# A helical minibinder against ribosomal protein uL10

The binder covers a largely hydrophobic surface on large ribosomal subunit protein uL10 from a Lentisphaerota bacterium. Most of it is helical and lined with leucine, valine, methionine and phenylalanine, with charged side chains around the margins.

Target sequence: MRPEKIAIMQEITDRLRDADSAFLMGYGGLTVTELYELRQALQPVGGRALVAKNTMLGKAAEQLGWEDLSALLTGPTAVVTGKGDASELAKVLVKFVKAHDKAAVKGGCLDGRVLQAADVDALSTLPPREVMLSMLVGTVAAPMTQLVGVFNQKLLSLLYVLKAVEAKKSQAA

Starting binder sequence: SEIREGIRMAEDGLRRLEKLREFFERKRREGEPMSEKEKRDVLEEMLSIFEIIITLIIVVANVQ

Folding the sequences together gives this model.
């Protein structure tokens, strides 16, 4: 393997190892200016964007023991990584993709588990942990009630999906 | 199974949220502020439920 490929592989693996979450975005057709805008949007939440060949991304994920990403690694891929709150990072990415027709969320990885694009959307709707901590440190009960409501709605949605999947598996058997 | 365990986790989280809602309603009705211990207990409970939500997002991703 060429020395420059070894150095690039090491950089990719190190970036993914140090991150708490990683998201995959299709960037084909984006201009240099649009990629700069993404990097600027990511900076306040501690996110970074890395463009790498899919084979290198796949090998880096394999070295870290992640689930197989190959289904998500089609076409030009950028990896958005961060050490901060995954929901906050997902929000920035989803907002960017909605504003730029040529970008698309492919999926992501959280705790070594692969997420589809719809799962990244779901993650983006959660309040960041810092917002939750700020509300709880305050003595006002109204924000706490609102937060309980948000969590309740999300848990109900997830419960419904799980029960529907269970029912389908019971009928198919 | 992971699906059945996920359902149990979701139902547990909903039960714990209902207890929190009842606690906040009681505090509002009585006009009593939360103590520092109560604030810490609420924070820990909300963080625990947050982690359940994150876990269930991953579980749903794996079973669909």
């Amino acid at each position: 393997m060429r020395p420059e490929k070894i150095a690039i592989m090491q950089e990719i693996t190190d970036r993914l190892r140090d991150a708490d979450s990683a998201f995959l975005m299709g960037y084909g057709g984006l201009t240099v200016t649009e990629l700069y805008e993404l990097r600027q949007a990511l900076q306040p939440v501690g996110g970074r964007a890395l463009v790498a060949k899919n084979t290198m991304l796949g090998k880096a994920a394999e070295q870290l023991g992640w689930e197989d990403l190959s289904a998500l690694l089609t076409g030009p891929t950028a990896v958005v990584t961060g050490k901060g709150d995954a929901s906050e990072l997902a929000k920035v990415l989803v907002k960017f993709v909605k504003a730029h027709d040529k970008a698309a969320v492919k999926g992501g990885c959280l705790d070594g588990r692969v997420l589809q694009a719809a799962d990244v959307d779901a993650l983006s709707t959660l309040p960041p942990r810092e917002v939750m901590l700020s509300m709880l440190v305050g003595t006002v009960a109204a924000p706490m009630t609102q937060l309980v409501g948000v969590f309740n709605q999300k848990l109900l949605s997830l419960l419904y999906v799980l029960k529907a999947v269970e029912a389908k598996k019971s009928q198919a058997a | 199974s992971e699906i059945r365990e996920g359902i149990r986790m979701a139902e547990d989280g909903l039960r714990r949220l209902e207890k929190l809602r009842e606690f906040f309603e009681r505090k509002r009705r009585e006009g009593e502020p939360m103590s520092e211990k109560e604030k810490r207990d609420v924070l820990e409970e909300m963080l625990s439920i947050f982690e359940i939500i994150i876990t269930l997002i991953i579980v749903v991703a794996n079973v669909q």

The 64-residue binder lays two helices on this surface. The first follows the target from Met144 to Lys169, while the second shares that stretch and also reaches across to the region from Leu110 to Leu136.

All structures here are computer models, and the effects on binding are predicted from those models, not measured. Each candidate makes one replacement in the template, the best design up to that point, and is compared with it.

## The middle of the interface and its margins

All told, the L47E variant is predicted to bind about as well as the template, which stays unchanged. Leu47, in the binder's second helix, rests against target Arg129. Glutamate might be expected to pair with that arginine, but it forms no salt bridge and only grazes target Met132. The leucine contact appears dispensable.

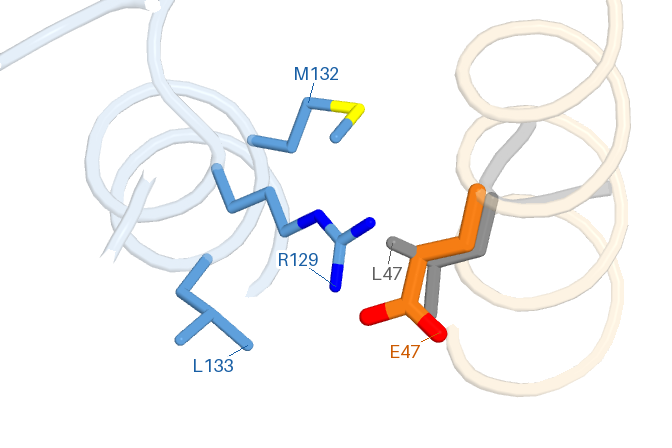
L47E beside target Arg129, Met132 and Leu133, with the old side chain gray, the new one orange and the target's residues blue. Only one of the repeated predictions is pictured each time, with dashes for its possible hydrogen bonds; the text follows the consensus of the predictions, so the two can differ.

E2M, when placed in the template, leaves predicted binding where it is and is not kept. Glu2, at the start of the binder's first helix, has no stable partner in this model. Methionine just brushes target Arg113, probably burying too little surface to matter.

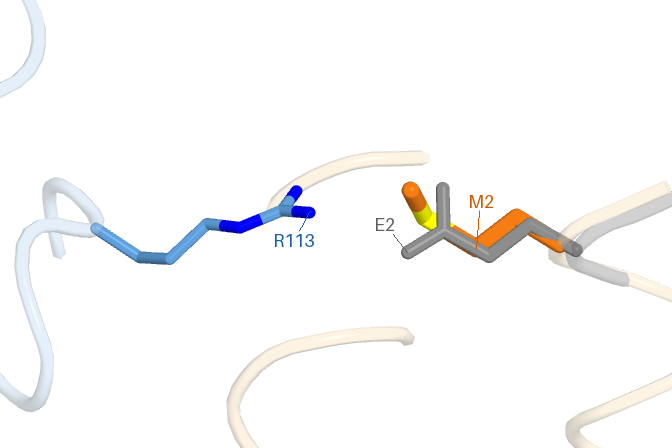
E2M near target Arg113.

I53V is probably indistinguishable from the template in predicted binding and is set aside. Binder Ile53 sits among target Leu126, Phe151 and Leu155. Valine, one carbon smaller, keeps both leucines but loses the phenylalanine, and binder Met46 loses target Val148. This hydrophobic cluster seems to tolerate a little less packing.

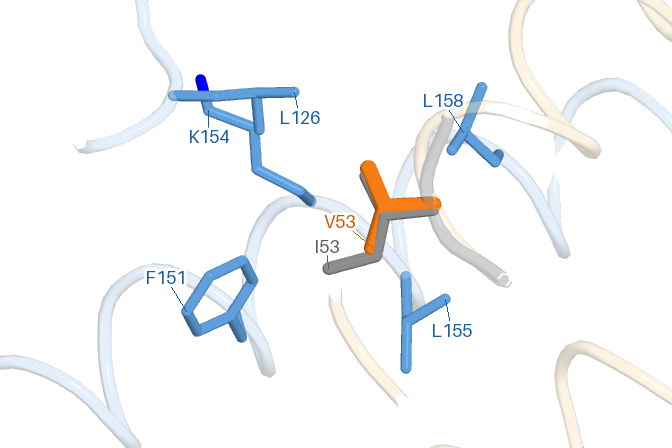
I53V among target Leu126, Phe151, Lys154, Leu155 and Leu158.

Overall, the E22R variant is modelled to bind no differently, so the template keeps Glu22. Neither side chain makes a lasting contact with the target from this spot on the first helix, and the reversed charge has no close partner to act on.

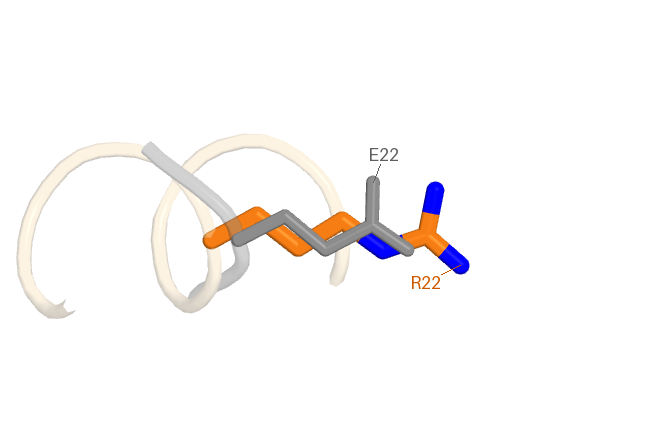
E22R, with no target residue close enough to be drawn.

Putting N62K into the template leaves computed binding much the same, and Asn62 stays. This residue, near the end of the binder's second helix, lies against target Arg113. Lysine preserves the contact but brings two positive charges together, with no evident net cost.

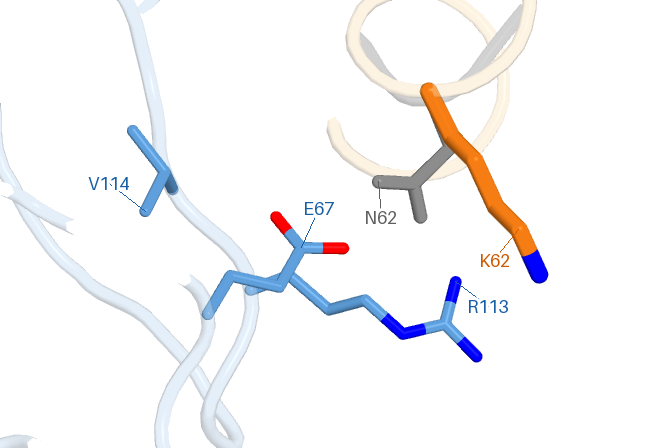
N62K beside target Glu67, Arg113 and Val114.

## The second helix and the target's loops

F50R is predicted to bind more tightly than the template and is carried forward. Binder Phe50 lies against target Arg129, Met132 and Phe151. Arginine gives up Met132, keeps the other two and adds Leu126 and Pro128. Its charged tip forms a salt bridge with target Asp85 and a hydrogen bond to the backbone of Pro127. Binder Asn62 also gains a hydrogen bond to target Arg113.

The likely advantage is that arginine suits both parts of this site: its carbon chain lies along hydrophobic surface while its tip reaches polar partners that phenylalanine cannot use.

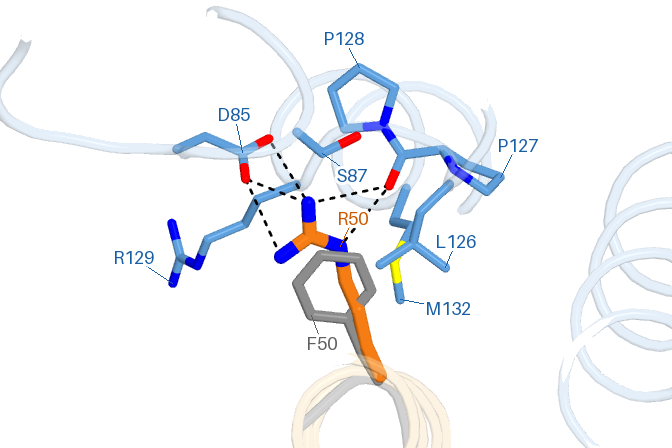
F50R among target Asp85, Ser87, Leu126, Pro127, Pro128, Arg129 and Met132.

All told, the I58P variant is expected to bind more strongly, and it becomes the template. Binder Ile58 contacts target Leu110, Asp111 and Arg113, and proline retains all but Asp111.

Proline usually strains a helix, and the local contacts do not explain the gain. Changes elsewhere suggest that the binder settles a little differently. Its Met34 reaches target Leu136, and its Arg50 gains a hydrogen bond to Ser87 while leaving Leu126 and Pro128. Binder Leu43 loses target Leu133, and binder Glu51 comes close to the like-charged Asp85.

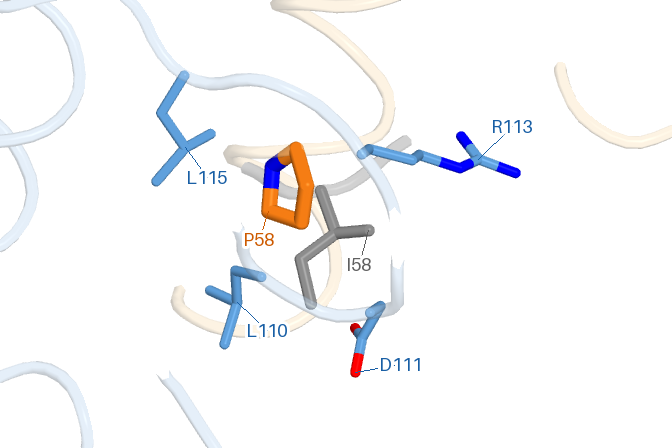
I58P beside target Leu110, Asp111, Arg113 and Leu115.

## The first helix and the site beside Asp85

R4A, introduced into the template, has no clear effect on predicted binding and is not adopted. Binder Arg4 forms a salt bridge with target Glu166, whereas alanine touches nothing consistently. An ion pair at the edge of an interface competes with water, which may be why this one counts for little.

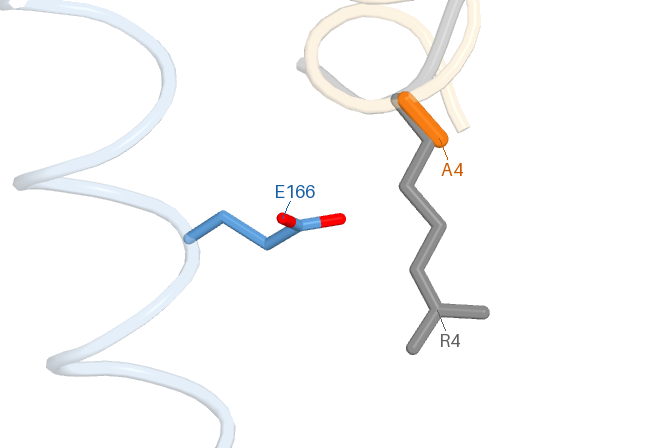
R4A opposite target Glu166.

R50Y is predicted to bind far more loosely than the template and is dropped. Binder Arg50 ties together target Asp85, Ser87 and the Pro127 backbone. Tyrosine hydrogen-bonds to Asp85 and lies against Leu126, Arg129, Met132 and Phe151, but loses the salt bridge and the other two hydrogen bonds. Broader packing and a neutral hydroxyl apparently cannot replace the charged network.

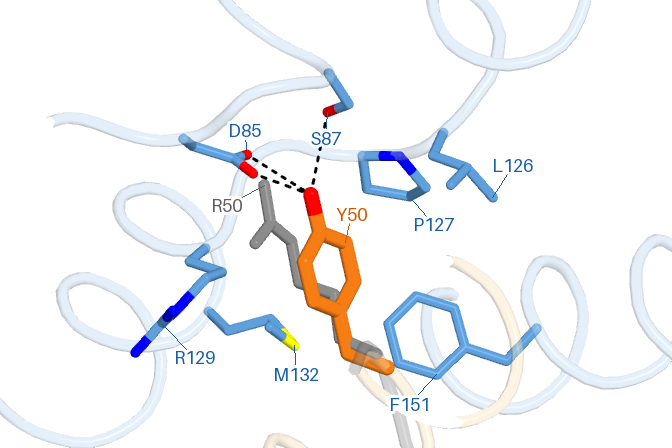
R50Y among target Asp85, Ser87, Leu126, Pro127, Arg129, Met132 and Phe151.

On balance, the I7L variant is computed to bind like the template, which retains Ile7. That binder residue covers target Leu159, Leu162, Lys163 and Glu166. Leucine keeps all but Leu159, and the salt bridge from binder Glu11 to target Lys163 disappears. Either aliphatic shape seems adequate here.

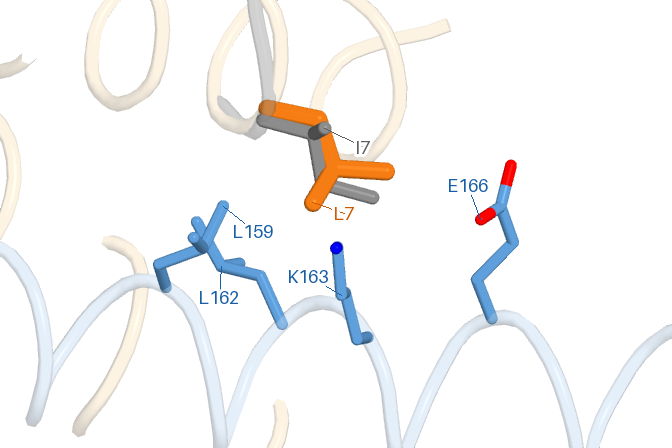
I7L against target Leu159, Leu162, Lys163 and Glu166.

Placing R50Q in the template shifts predicted binding sharply downward, so Arg50 stays. Glutamine keeps the hydrogen bond to the target's Pro127 backbone and touches Leu126 and Phe151. Being shorter and neutral, it engages neither Asp85 nor Ser87, which suggests that the backbone bond alone is not enough.

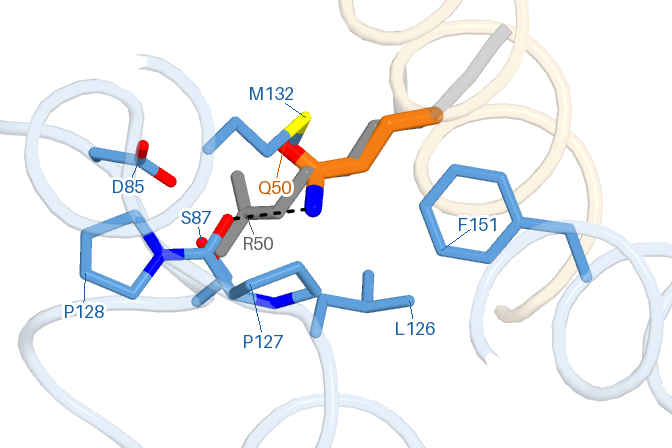
R50Q near target Asp85, Ser87, Leu126, Pro127 and Phe151.

## The binder's C-terminal end

Q64W is probably looser than the template, by prediction, and is not taken up. Both glutamine and tryptophan touch target Val161 from the binder's terminal position, and binder Ile3 gains target Leu162. The large ring finds no additional partner, but the contacts do not account for the decline.

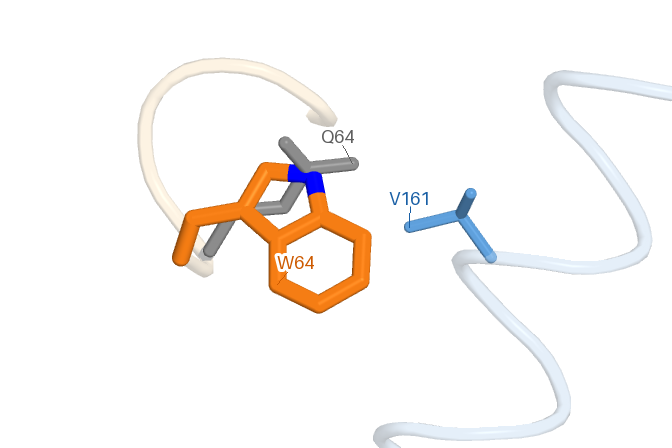
Q64W beside target Val161.

All told, the P58D variant is predicted to bind much more weakly, and Pro58 remains. Proline sits against target Leu110 and Arg113, while aspartate only skims those residues and Leu115, forming no salt bridge with the arginine. Binder Asn62 also loses its packing against Arg113. A charge beside two leucines is probably costly, since proline and isoleucine both offer nonpolar surface here.

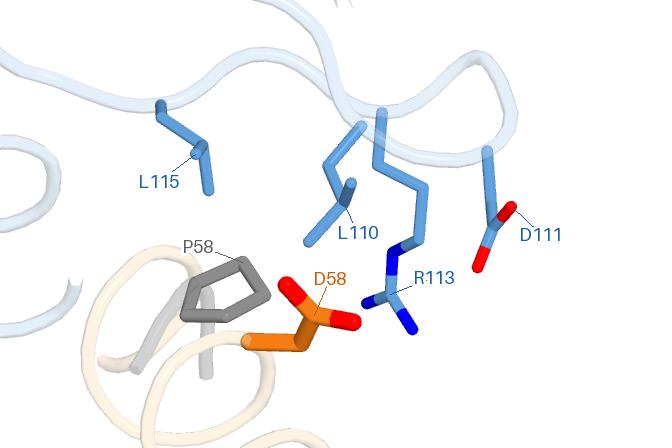
P58D near target Leu110, Asp111, Arg113 and Leu115.

N62H, once in the template, shifts predicted binding favorably and is carried forward. In the template, binder Asn62 hydrogen-bonds to target Glu67 and lies against Arg113. Histidine does both too, and binder Ile57 gains contact with target Ala122. The ring may fit the arginine better than an amide does, without lysine's full positive charge, but such similar contacts leave the cause uncertain.

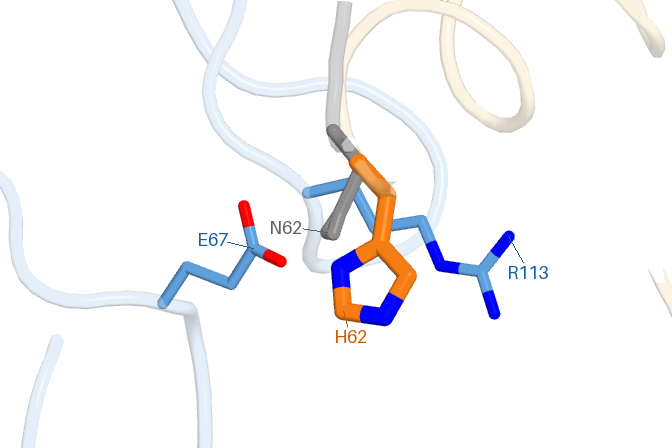
N62H with target Glu67 and Arg113.

## Across the face of both helices

V42A is expected to be about level with the template and is not retained. Binder Val42 rests on target Leu136, which alanine hardly reaches. Binder Arg28 gains target Ala141 and Met46 gains Met132, while Ile57 loses Ala122. These shifts may offset the loss, or the valine may contribute little.

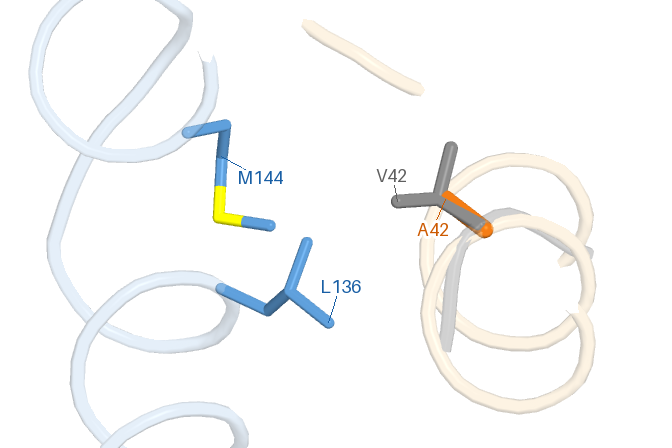
V42A near target Leu136 and Met144.

In the template that now carries His62, the R50Q variant is again predicted to bind far more weakly and is discarded. As before, glutamine holds target Leu126, Phe151 and the Pro127 backbone but loses Asp85 and Ser87. The histidine evidently does not relieve the dependence on this site.

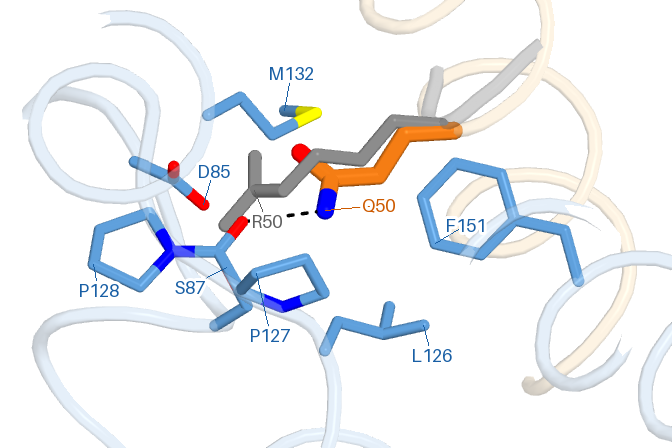
R50Q in the His62 template, near target Asp85, Ser87, Leu126, Pro127 and Phe151.

Introducing L14F shifts computed binding unfavorably, so the template keeps Leu14. This first-helix residue fits against target Asn152, Leu155 and Leu156. Phenylalanine touches all three and adds Leu159, but binder Glu11 loses Leu159 and Ile57 loses target Ala122. The larger ring may crowd a space that leucine already fills.

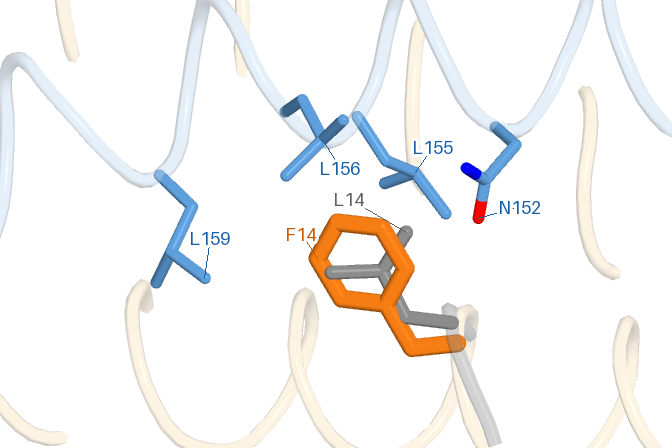
L14F against target Asn152, Leu155, Leu156 and Leu159.

A61S is predicted to be far looser than the template and is left out. Binder Ala61 lightly touches target Val114, Leu115 and Asp119, and serine forms a hydrogen bond with Asp119. Some packing is gained elsewhere, but binder Arg50 loses its bond to target Ser87 and Met34 loses Leu136. The hydroxyl may shift the helix, trading established contacts for a local one.

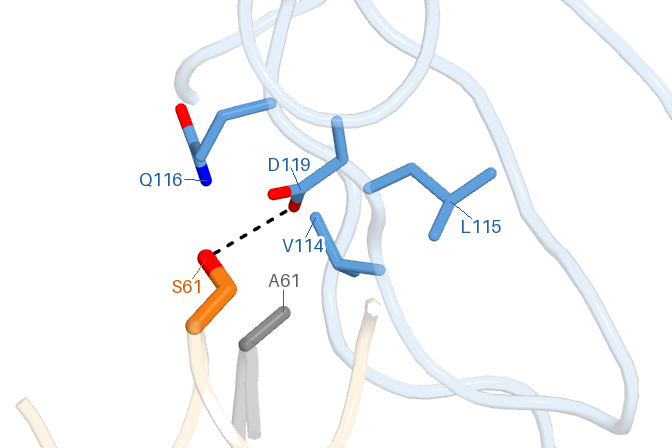
A61S beside target Val114, Leu115, Gln116 and Asp119.

Overall, the R50K variant is predicted to bind no differently, and the template keeps arginine. Lysine reproduces the salt bridge with target Asp85, the hydrogen bonds to Ser87 and the Pro127 backbone, and the contact with Phe151, and it also touches Leu126. Set beside phenylalanine, tyrosine and glutamine, this points to a long, positively charged side chain as the feature that matters.

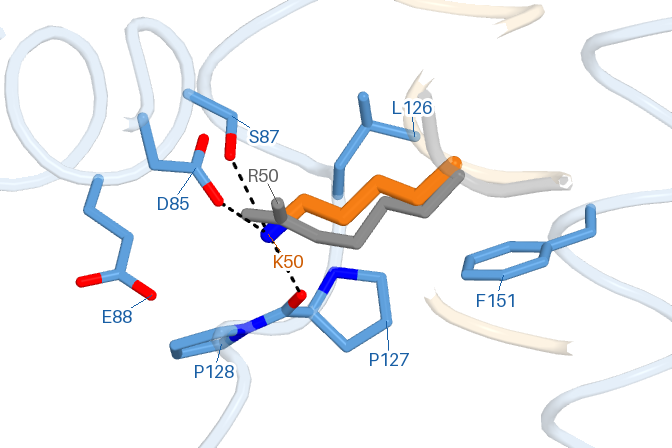
R50K among target Asp85, Ser87, Glu88, Leu126, Pro127, Pro128 and Phe151.

## The complex as a whole

The best design carries F50R, I58P and N62H. It is predicted to bind far better than the starting design, and its interface is modelled with confidence.

Final binder sequence: SEIREGIRMAEDGLRRLEKLREFFERKRREGEPMSEKEKRDVLEEMLSIREIIITLIPVVAHVQ

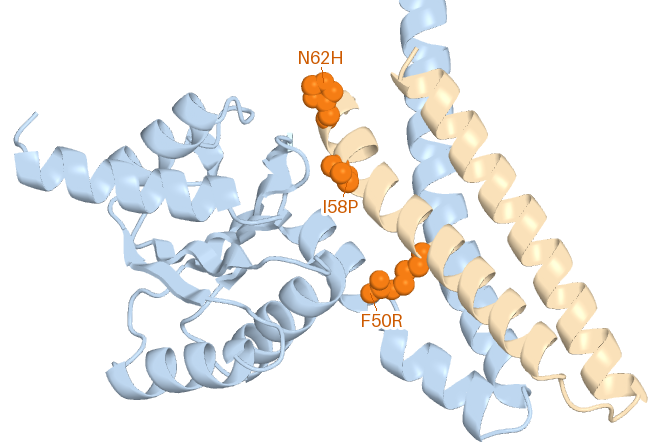
The whole final complex, with the target pale blue, the binder pale orange and the side chains that differ from the start as orange spheres.

## What this target wants from a binder

The predictions favor a broad hydrophobic face with one well-placed positive charge. In the models, binder positions 7, 14, 17, 24, 46, 53, 57 and 60 cover the target's helical stretch from Met144 to Leu162, and positions 34, 42 and 43 cover Leu136. Many of these are untested. Modest aliphatic changes are tolerated at 7, 42 and 53, while leucine is preferred to phenylalanine at 14.

The clearest predicted requirement is arginine or lysine at binder position 50, reaching target Asp85, Ser87 and the Pro127 backbone. Aromatic and neutral polar side chains fare worse there.

Near the binder's C terminus, the predictions favor proline at 58 against target Leu110 and Arg113, alanine at 61, and histidine at 62 between target Glu67 and Arg113. They argue against aspartate at 58, serine at 61 and tryptophan at 64. The replacements tried at 2, 4, 22 and 47 make little predicted difference. An added contact or hydrogen bond is no guarantee of better predicted binding, particularly when it disturbs the contacts around position 50.